# Substitutions in a nanobody modelled against a LysR family regulator

Target, a DNA-binding LysR family transcriptional regulator from Alphaproteobacteria (possibly a single domain of it): MIALAIGPPLRVAVVATPGYLNDHPAPMEPADLTAHRCVAYGDAHGDLSPWSFERDGRAVTVTPGRGPVFNDGDLLVAAALEGFGILYILEDLVAAPIADGRLTRLLEPWCEPFAGYHLYYADRRGTAAFELFKETLRESRAV

Starting nanobody (VHH), 113 residues: QVQLQESGGGLVQAGGSLRLSCAASGNTFSTRGMGWYRQAPGKEREFVAAILQGDVTSYADSVKGRFTISRDNAKNTVYLQMNSLKPEDTAVYYCASAGEEYWGQGTQVTVSS

The two are predicted to dock like this:
Amino acid sequence: MIALAIGPPLRVAVVATPGYLNDHPAPMEPADLTAHRCVAYGDAHGDLSPWSFERDGRAVTVTPGRGPVFNDGDLLVAAALEGFGILYILEDLVAAPIADGRLTRLLEPWCEPFAGYHLYYADRRGTAAFELFKETLRESRAV
Amino acid sequence: QVQLQESGGGLVQAGGSLRLSCAASGNTFSTRGMGWYRQAPGKEREFVAAILQGDVTSYADSVKGRFTISRDNAKNTVYLQMNSLKPEDTAVYYCASAGEEYWGQGTQVTVSS
């Protein structure tokens, strides 16, 4: 097992604009996301990172679709803020727009906090949350 | 209170090209992303291309390398240049502002073999 001790517990957020949700009923569970436009992370080869959820020990994954794909966290947040669809991302990257009401939080019972080393260990397959977390670590080292 | 009008569709032979235009009125264009979607008979509407406020683009895999989305903010118009058209591209094409329920009336594109 390879694990790194990293910061406090992490959490994902599922978000969309109030405008998008006025026209598209909010998902009640992860499976509902298949009927929504999703702003997705894709790697350099175009492969999409699946969205992982957990509630009461039950794990569920959903492949995002029907919407634009980017390989950069800032572009993902920008697309979500422009109303292109639902976004799954690390909570810290959307804390401000959630707090000021530009983004509405969804599926919160399915987005339980996890330890950072669990994200690294569990994400050996390149989930969207882990890829975005790596981007954050790389950026914070630049100072 | 946004109005969108698509144009430029038509009948074209496989391998040909068409350029779709979407003229927007109202205040949506310069402050929002725009997208193209299409719906073939008997199928669900699917994503084709998007352009964000900063002119960053994204494309469905089925059209990458063949279609190009662009826009002209001075004319409040978004374009879809479609090259190397295939019969599978036959559909009604719609433009839409991101996150809004407003859709244009659609423009028919028919690609014959």

The site consisted largely of target loops, comprising Arg37, the stretch from Arg66 to Phe70, Gly83 and Phe84, while helices contributed Asp23, Leu75, Ala79 and Glu82. Numbering is sequential along each chain and follows no antibody scheme. All structures and changes in binding were computed, not measured.

In the starting model, the binder's CDR2 covered a hydrophobic patch formed by target Phe70, Leu75, Ala79 and Phe84. Backbone hydrogen bonds linked binder Gly33 and Gln53 to target Glu82, and binder Gly99 to target Gly83. The framework also took part: its Tyr37 lay against target Arg37, its Glu44 formed a salt bridge with target Arg66, and its Phe47 rested on target Arg66, Gly67 and Pro68. Each trial modified the best design so far, the incumbent, and was compared with it.

## CDR1 and CDR2

Trial 1 introduced S30I/R32K in CDR1, where Ser30 had no persistent target contact and Arg32 only grazed target Glu82. Set against the starting design, the variant's predicted binding was judged better, and it became the incumbent. Ile30 and Lys32 made no new contacts, but in CDR3, Glu100 gained a salt bridge with target Arg37 and Glu101 drew away from the like-charged target Asp23. The benefit may therefore have been indirect and electrostatic, and it could not be assigned to either substitution.

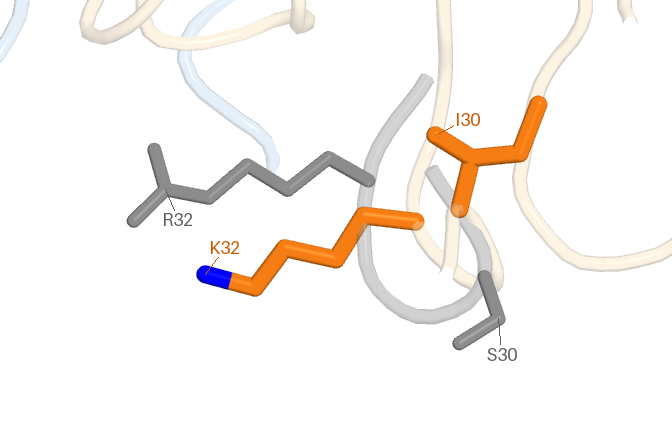
S30I/R32K, with old side chains in gray and new ones in orange; target residues, blue in close-ups, are too distant to appear here. In every panel, a dashed line is a polar contact in that particular model; the text counts only contacts that most of the models share.

Trial 2 made L52G/T57H in CDR2. Leu52 had nestled among target Phe70, Ala79, Glu82 and Phe84, whereas Thr57 only brushed target Phe70. In the prediction, the pair appeared highly detrimental to binding and was dropped. The variant could not be placed reliably on the target. Removing the leucine side chain probably left the hydrophobic patch unfilled, although His57 may have contributed.

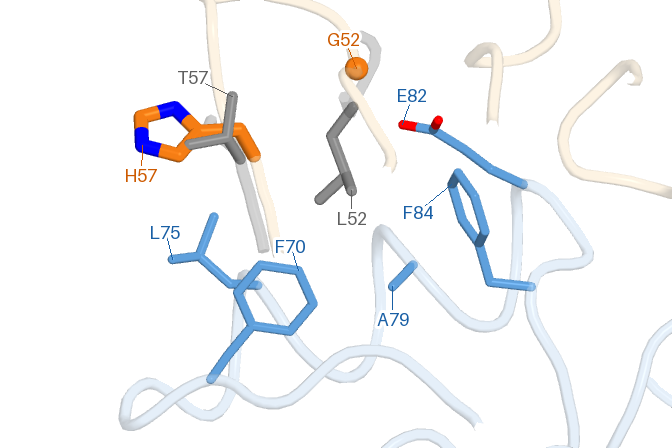
L52G/T57H overlaid on the incumbent's pose, with target Phe70, Leu75, Ala79, Glu82 and Phe84.

Trial 3, L52R, changed only the leucine on that patch. The variant was predicted to be a far weaker binder than the incumbent, and no dependable binding geometry emerged. Arginine could in principle pair with target Glu82, but the cost of burying a long, charged side chain between two phenylalanines likely outweighed any such attraction.

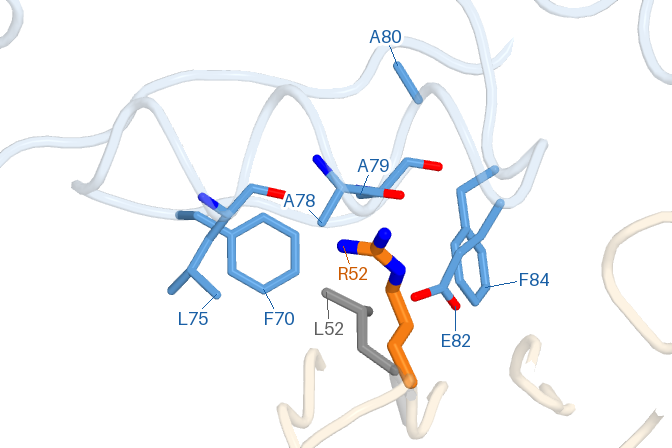
L52R overlaid on the incumbent's pose, with target Phe70, Leu75, Ala78, Ala79, Ala80, Glu82 and Phe84.

Trial 4 tested G35T at the end of CDR1, where Gly35 made marginal contact with target Phe84. With the threonine in place, the nanobody was expected to bind much less well. Thr35 remained just as marginal to that ring, and binder Tyr37 gained a hydrogen bond to target Arg37, so the contacts did not explain the loss. A branched side chain may have crowded neighbouring binder residues.

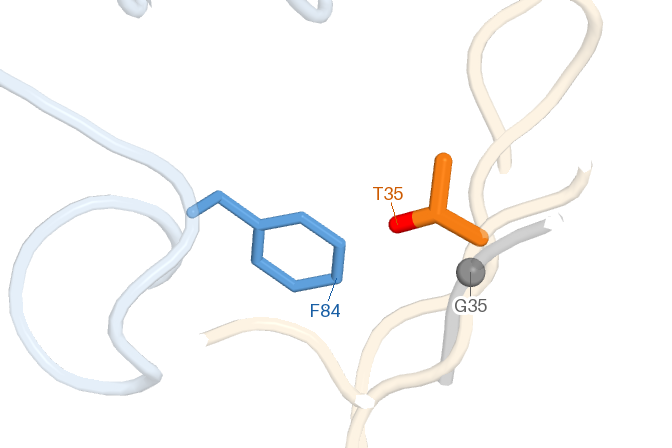
G35T beside target Phe84.

Trial 5 made T57V/S58D in CDR2. Thr57 was peripheral, but Ser58 lay against target Pro68 and Phe70 and hydrogen-bonded to the backbone of target Val69. The net result was far poorer predicted binding, with a model too uncertain for contacts to be read. A carboxylate is costly to strip of water and plausibly suited this largely nonpolar stretch poorly, though its effect was not separated from that of Val57.

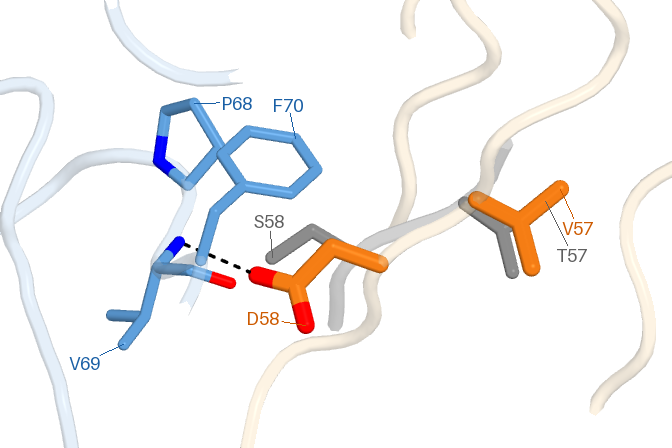
T57V/S58D with target Pro68, Val69 and Phe70.

Trial 6, L52N, again replaced the binder leucine lying between target Phe70 and Phe84. In silico, affinity declined sharply relative to the incumbent, and the binding mode was unresolved. Asparagine is close to leucine in size but polar. Together with the glycine and arginine variants, this suggested that the position needed hydrophobic bulk, and Leu52 stayed.

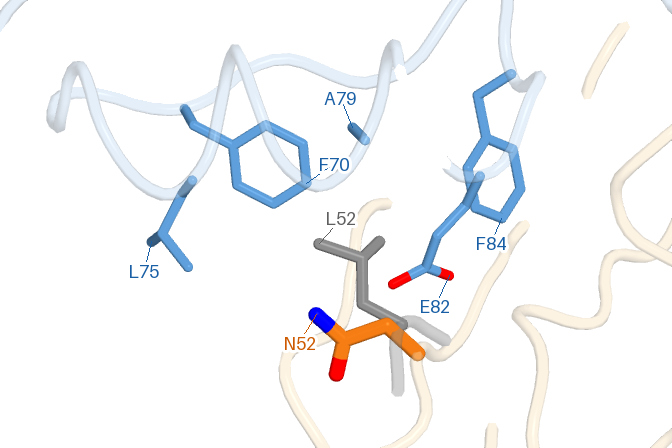
L52N overlaid on the incumbent's pose, with target Phe70, Leu75, Ala79, Glu82 and Phe84.

## CDR3 and the other binding loops

Trial 7 combined CDR1 and CDR3 substitutions in G33T/E100D. Gly33 had made a backbone hydrogen bond to target Glu82, while Glu100 touched target His24 and formed the salt bridge with target Arg37. The variant's computed binding was judged far worse than the incumbent's, and no trustworthy complex was obtained. Threonine may have obstructed the close backbone approach, or the shorter aspartate may have fallen short of the arginine; the trial could not distinguish these.

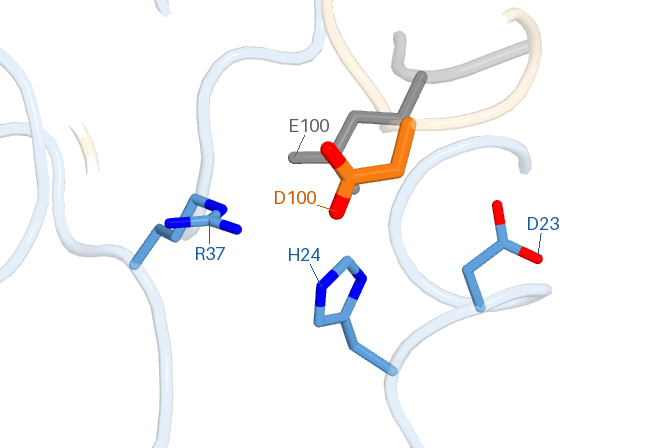
E100D from the double variant, overlaid on the incumbent's pose, with target Asp23, His24 and Arg37.

Trial 8, E100Y, replaced the same CDR3 glutamate next to target His24 and Arg37. The substitution appeared beneficial to modelled binding and was carried forward with S30I/R32K. Tyr100 gave up the salt bridge but kept contact with both residues, reached target Tyr20 and Phe84, and hydrogen-bonded to the Phe84 backbone. This ring-lined part of the target apparently gained more from a broad aromatic side chain with a polar tip than from an ion pair.

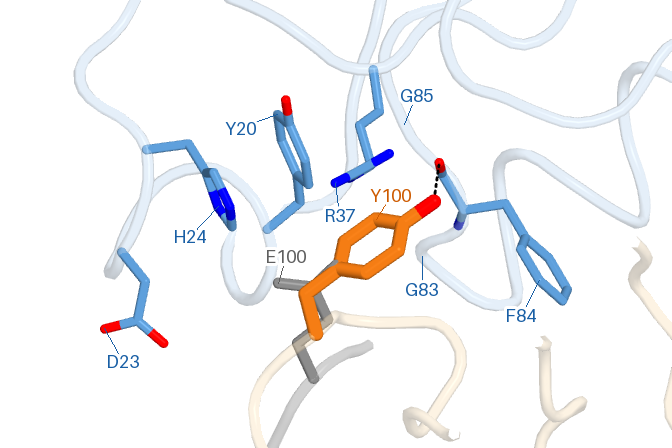
E100Y with target Tyr20, Asp23, His24, Arg37, Gly83, Phe84 and Gly85.

Trial 9 introduced V56Y/E101Y. Val56 in CDR2 had rested on target Phe70 and Leu75, and Glu101 in CDR3 by now scarcely reached target Asp23. The variant was modelled as a much weaker binder than the incumbent and was set aside. Its placement on the target was uncertain. Tyrosine may have been too large for the space at binder position 56, but an effect of Tyr101 could not be excluded.

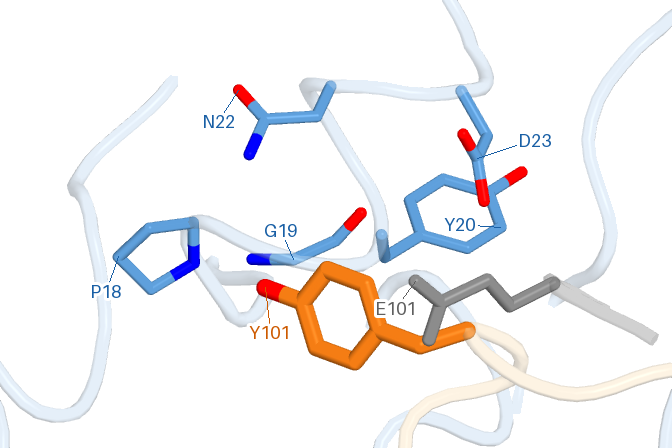
E101Y from the double variant, with target Pro18, Gly19, Tyr20, Asn22 and Asp23.

## Around target Glu82 and Phe70

Trial 10 tested G33I alone, at the CDR1 glycine whose backbone bonded to target Glu82. With isoleucine there, the nanobody was expected to bind far worse, and it settled into no reliable orientation. Both branched replacements tried at this position had accompanied large losses, consistent with a backbone lying too close to the target to leave room for them.

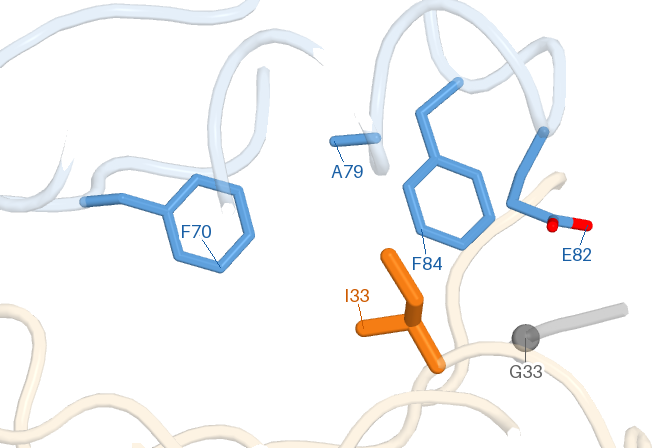
G33I with target Phe70, Ala79, Glu82 and Phe84.

Trial 11, S58M, replaced the CDR2 serine that touched target Pro68 and Phe70 and bonded to the backbone between them. The outcome was much poorer computed binding, without an interpretable interface. Methionine is longer and lacks a hydroxyl, so it probably both lost the hydrogen bond and crowded the target loop. Hydrophobic neighbours did not, it seemed, guarantee space for a hydrophobic side chain.

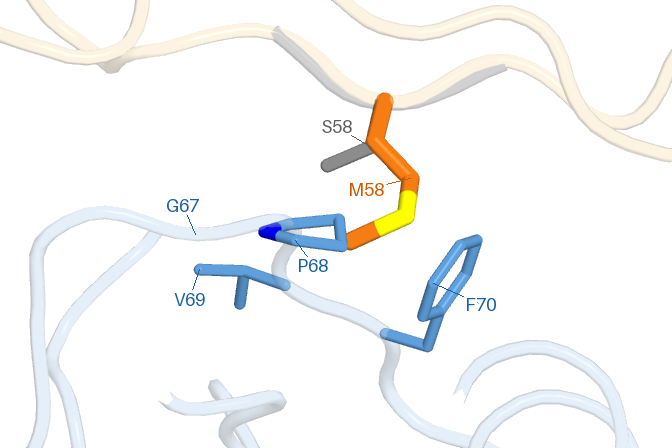
S58M overlaid on the incumbent's pose, with target Gly67, Pro68, Val69 and Phe70.

Trial 12 made K32H in CDR1, where Lys32 had only glancing contact with target Glu82. Predicted affinity fell steeply relative to the incumbent. His32 touched the glutamate just as lightly, leaving the result unexplained by contacts. Lysine and the original arginine are both positive whereas histidine is mostly neutral, so a longer-range attraction to the target may have been lost.

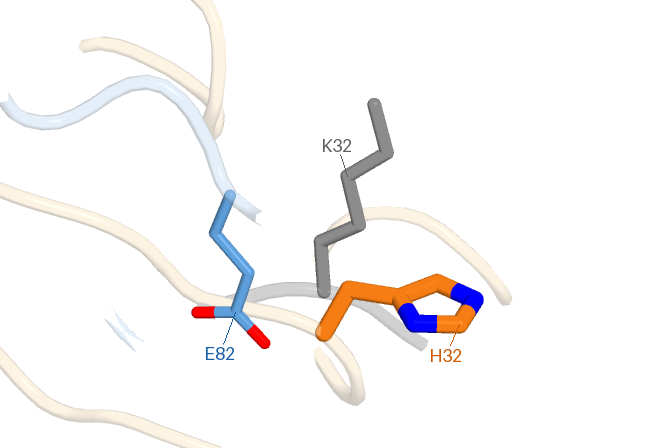
K32H near target Glu82, with the incumbent overlaid on the variant's pose.

Trial 13 made S58N/Y100F. Binder Ser58 and Tyr100 had each combined packing with a hydrogen bond to the target backbone, at Val69 and Phe84 respectively. Compared with the incumbent, the variant's modelled binding was judged far worse, and its contacts could not be established. Phenylalanine lacks the hydroxyl that presumably made the tyrosine's bond, and asparagine is bulkier than serine, with different bonding geometry. Either change or both could have been responsible.

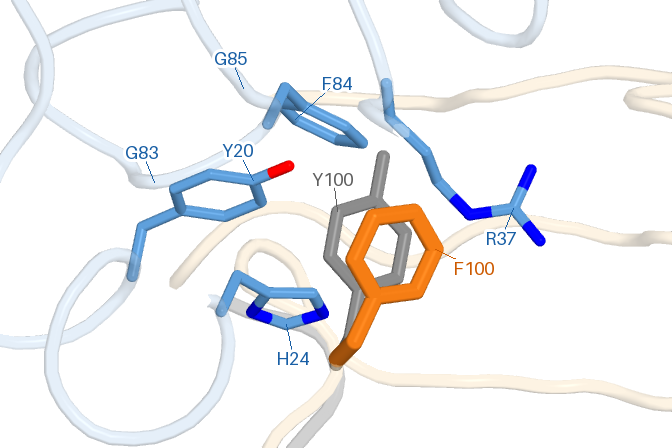
Y100F from the double variant, overlaid on the incumbent's pose, with target Tyr20, His24, Arg37, Gly83, Phe84 and Gly85.

Trial 14, V56A, shortened the CDR2 side chain that lay against target Phe70 and Leu75. The substitution appeared beneficial to predicted binding, and the variant became the incumbent. Ala56 kept only the contact with target Leu75, so added packing did not account for the gain. A smaller residue may have let CDR2 seat more comfortably, which would also fit the loss seen when tyrosine occupied this position in trial 9.

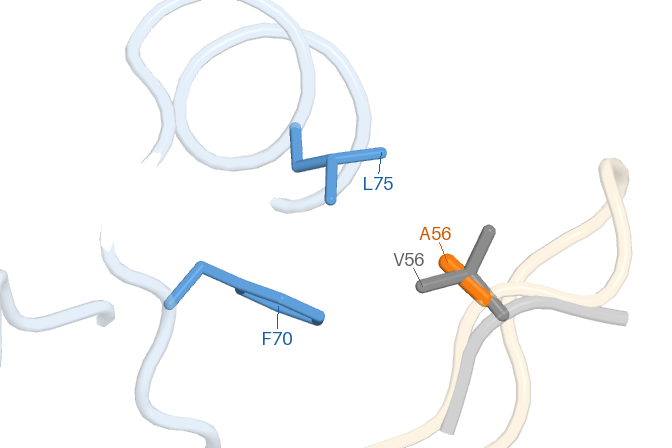
V56A with target Phe70 and Leu75.

Trial 15, A98I, enlarged a CDR3 residue that sat against target Glu82 and Phe84 in the incumbent. The variant was predicted to be a far weaker binder and was not kept. No well-defined complex resulted. The alanine probably already filled the available space, and isoleucine may have pushed the adjacent binder Gly99 and Tyr100 away from their hydrogen-bond partners.

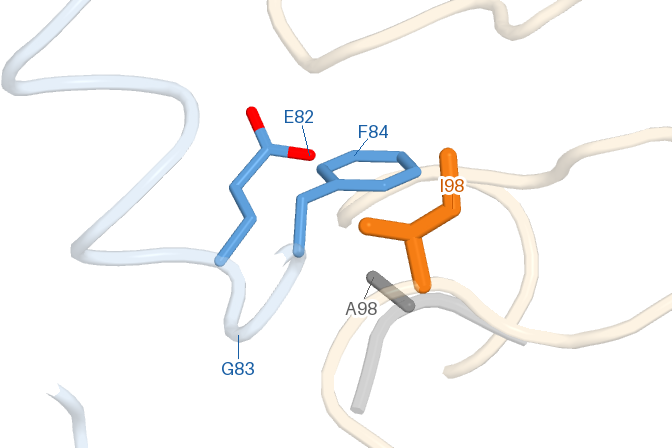
A98I overlaid on the incumbent's pose, with target Glu82, Gly83 and Phe84.

## The interface as a whole

The best design overall came from trial 14 and carried S30I/R32K/V56A/E100Y. Its predicted binding was far better than that of the starting nanobody, and its interface was modelled with confidence.

Final sequence: QVQLQESGGGLVQAGGSLRLSCAASGNTFITKGMGWYRQAPGKEREFVAAILQGDATSYADSVKGRFTISRDNAKNTVYLQMNSLKPEDTAVYYCASAGYEYWGQGTQVTVSS

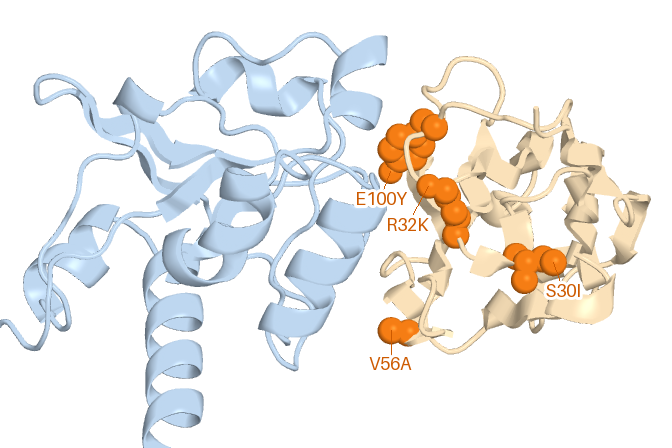
The final complex, with the target in pale blue, the binder in pale orange and the S30I/R32K/V56A/E100Y side chains as orange spheres.

The predictions favored a binder anchored by a hydrophobic Leu52 between target Phe70 and Phe84, and by an aromatic, hydrogen-bonding Tyr100 among target Tyr20, His24, Arg37 and Phe84. Around these anchors they favored small binder residues: glycine at 33 and 35, alanine at 56 and 98, and serine at 58 for its bond to the target backbone. Lysine was preferred to histidine at binder position 32, possibly for its charge. Binder Tyr37, Glu44, Phe47, Ala50, Gln53 and Gly99 made the same contacts in the starting and final models, but were never varied.

The changes to avoid, on these predictions, were polar or charged residues at binder position 52 and added bulk at 33, 35, 58 or 98. Evidence against a large residue at 56, or against removing the hydroxyl at 100, came only from paired substitutions and was less certain.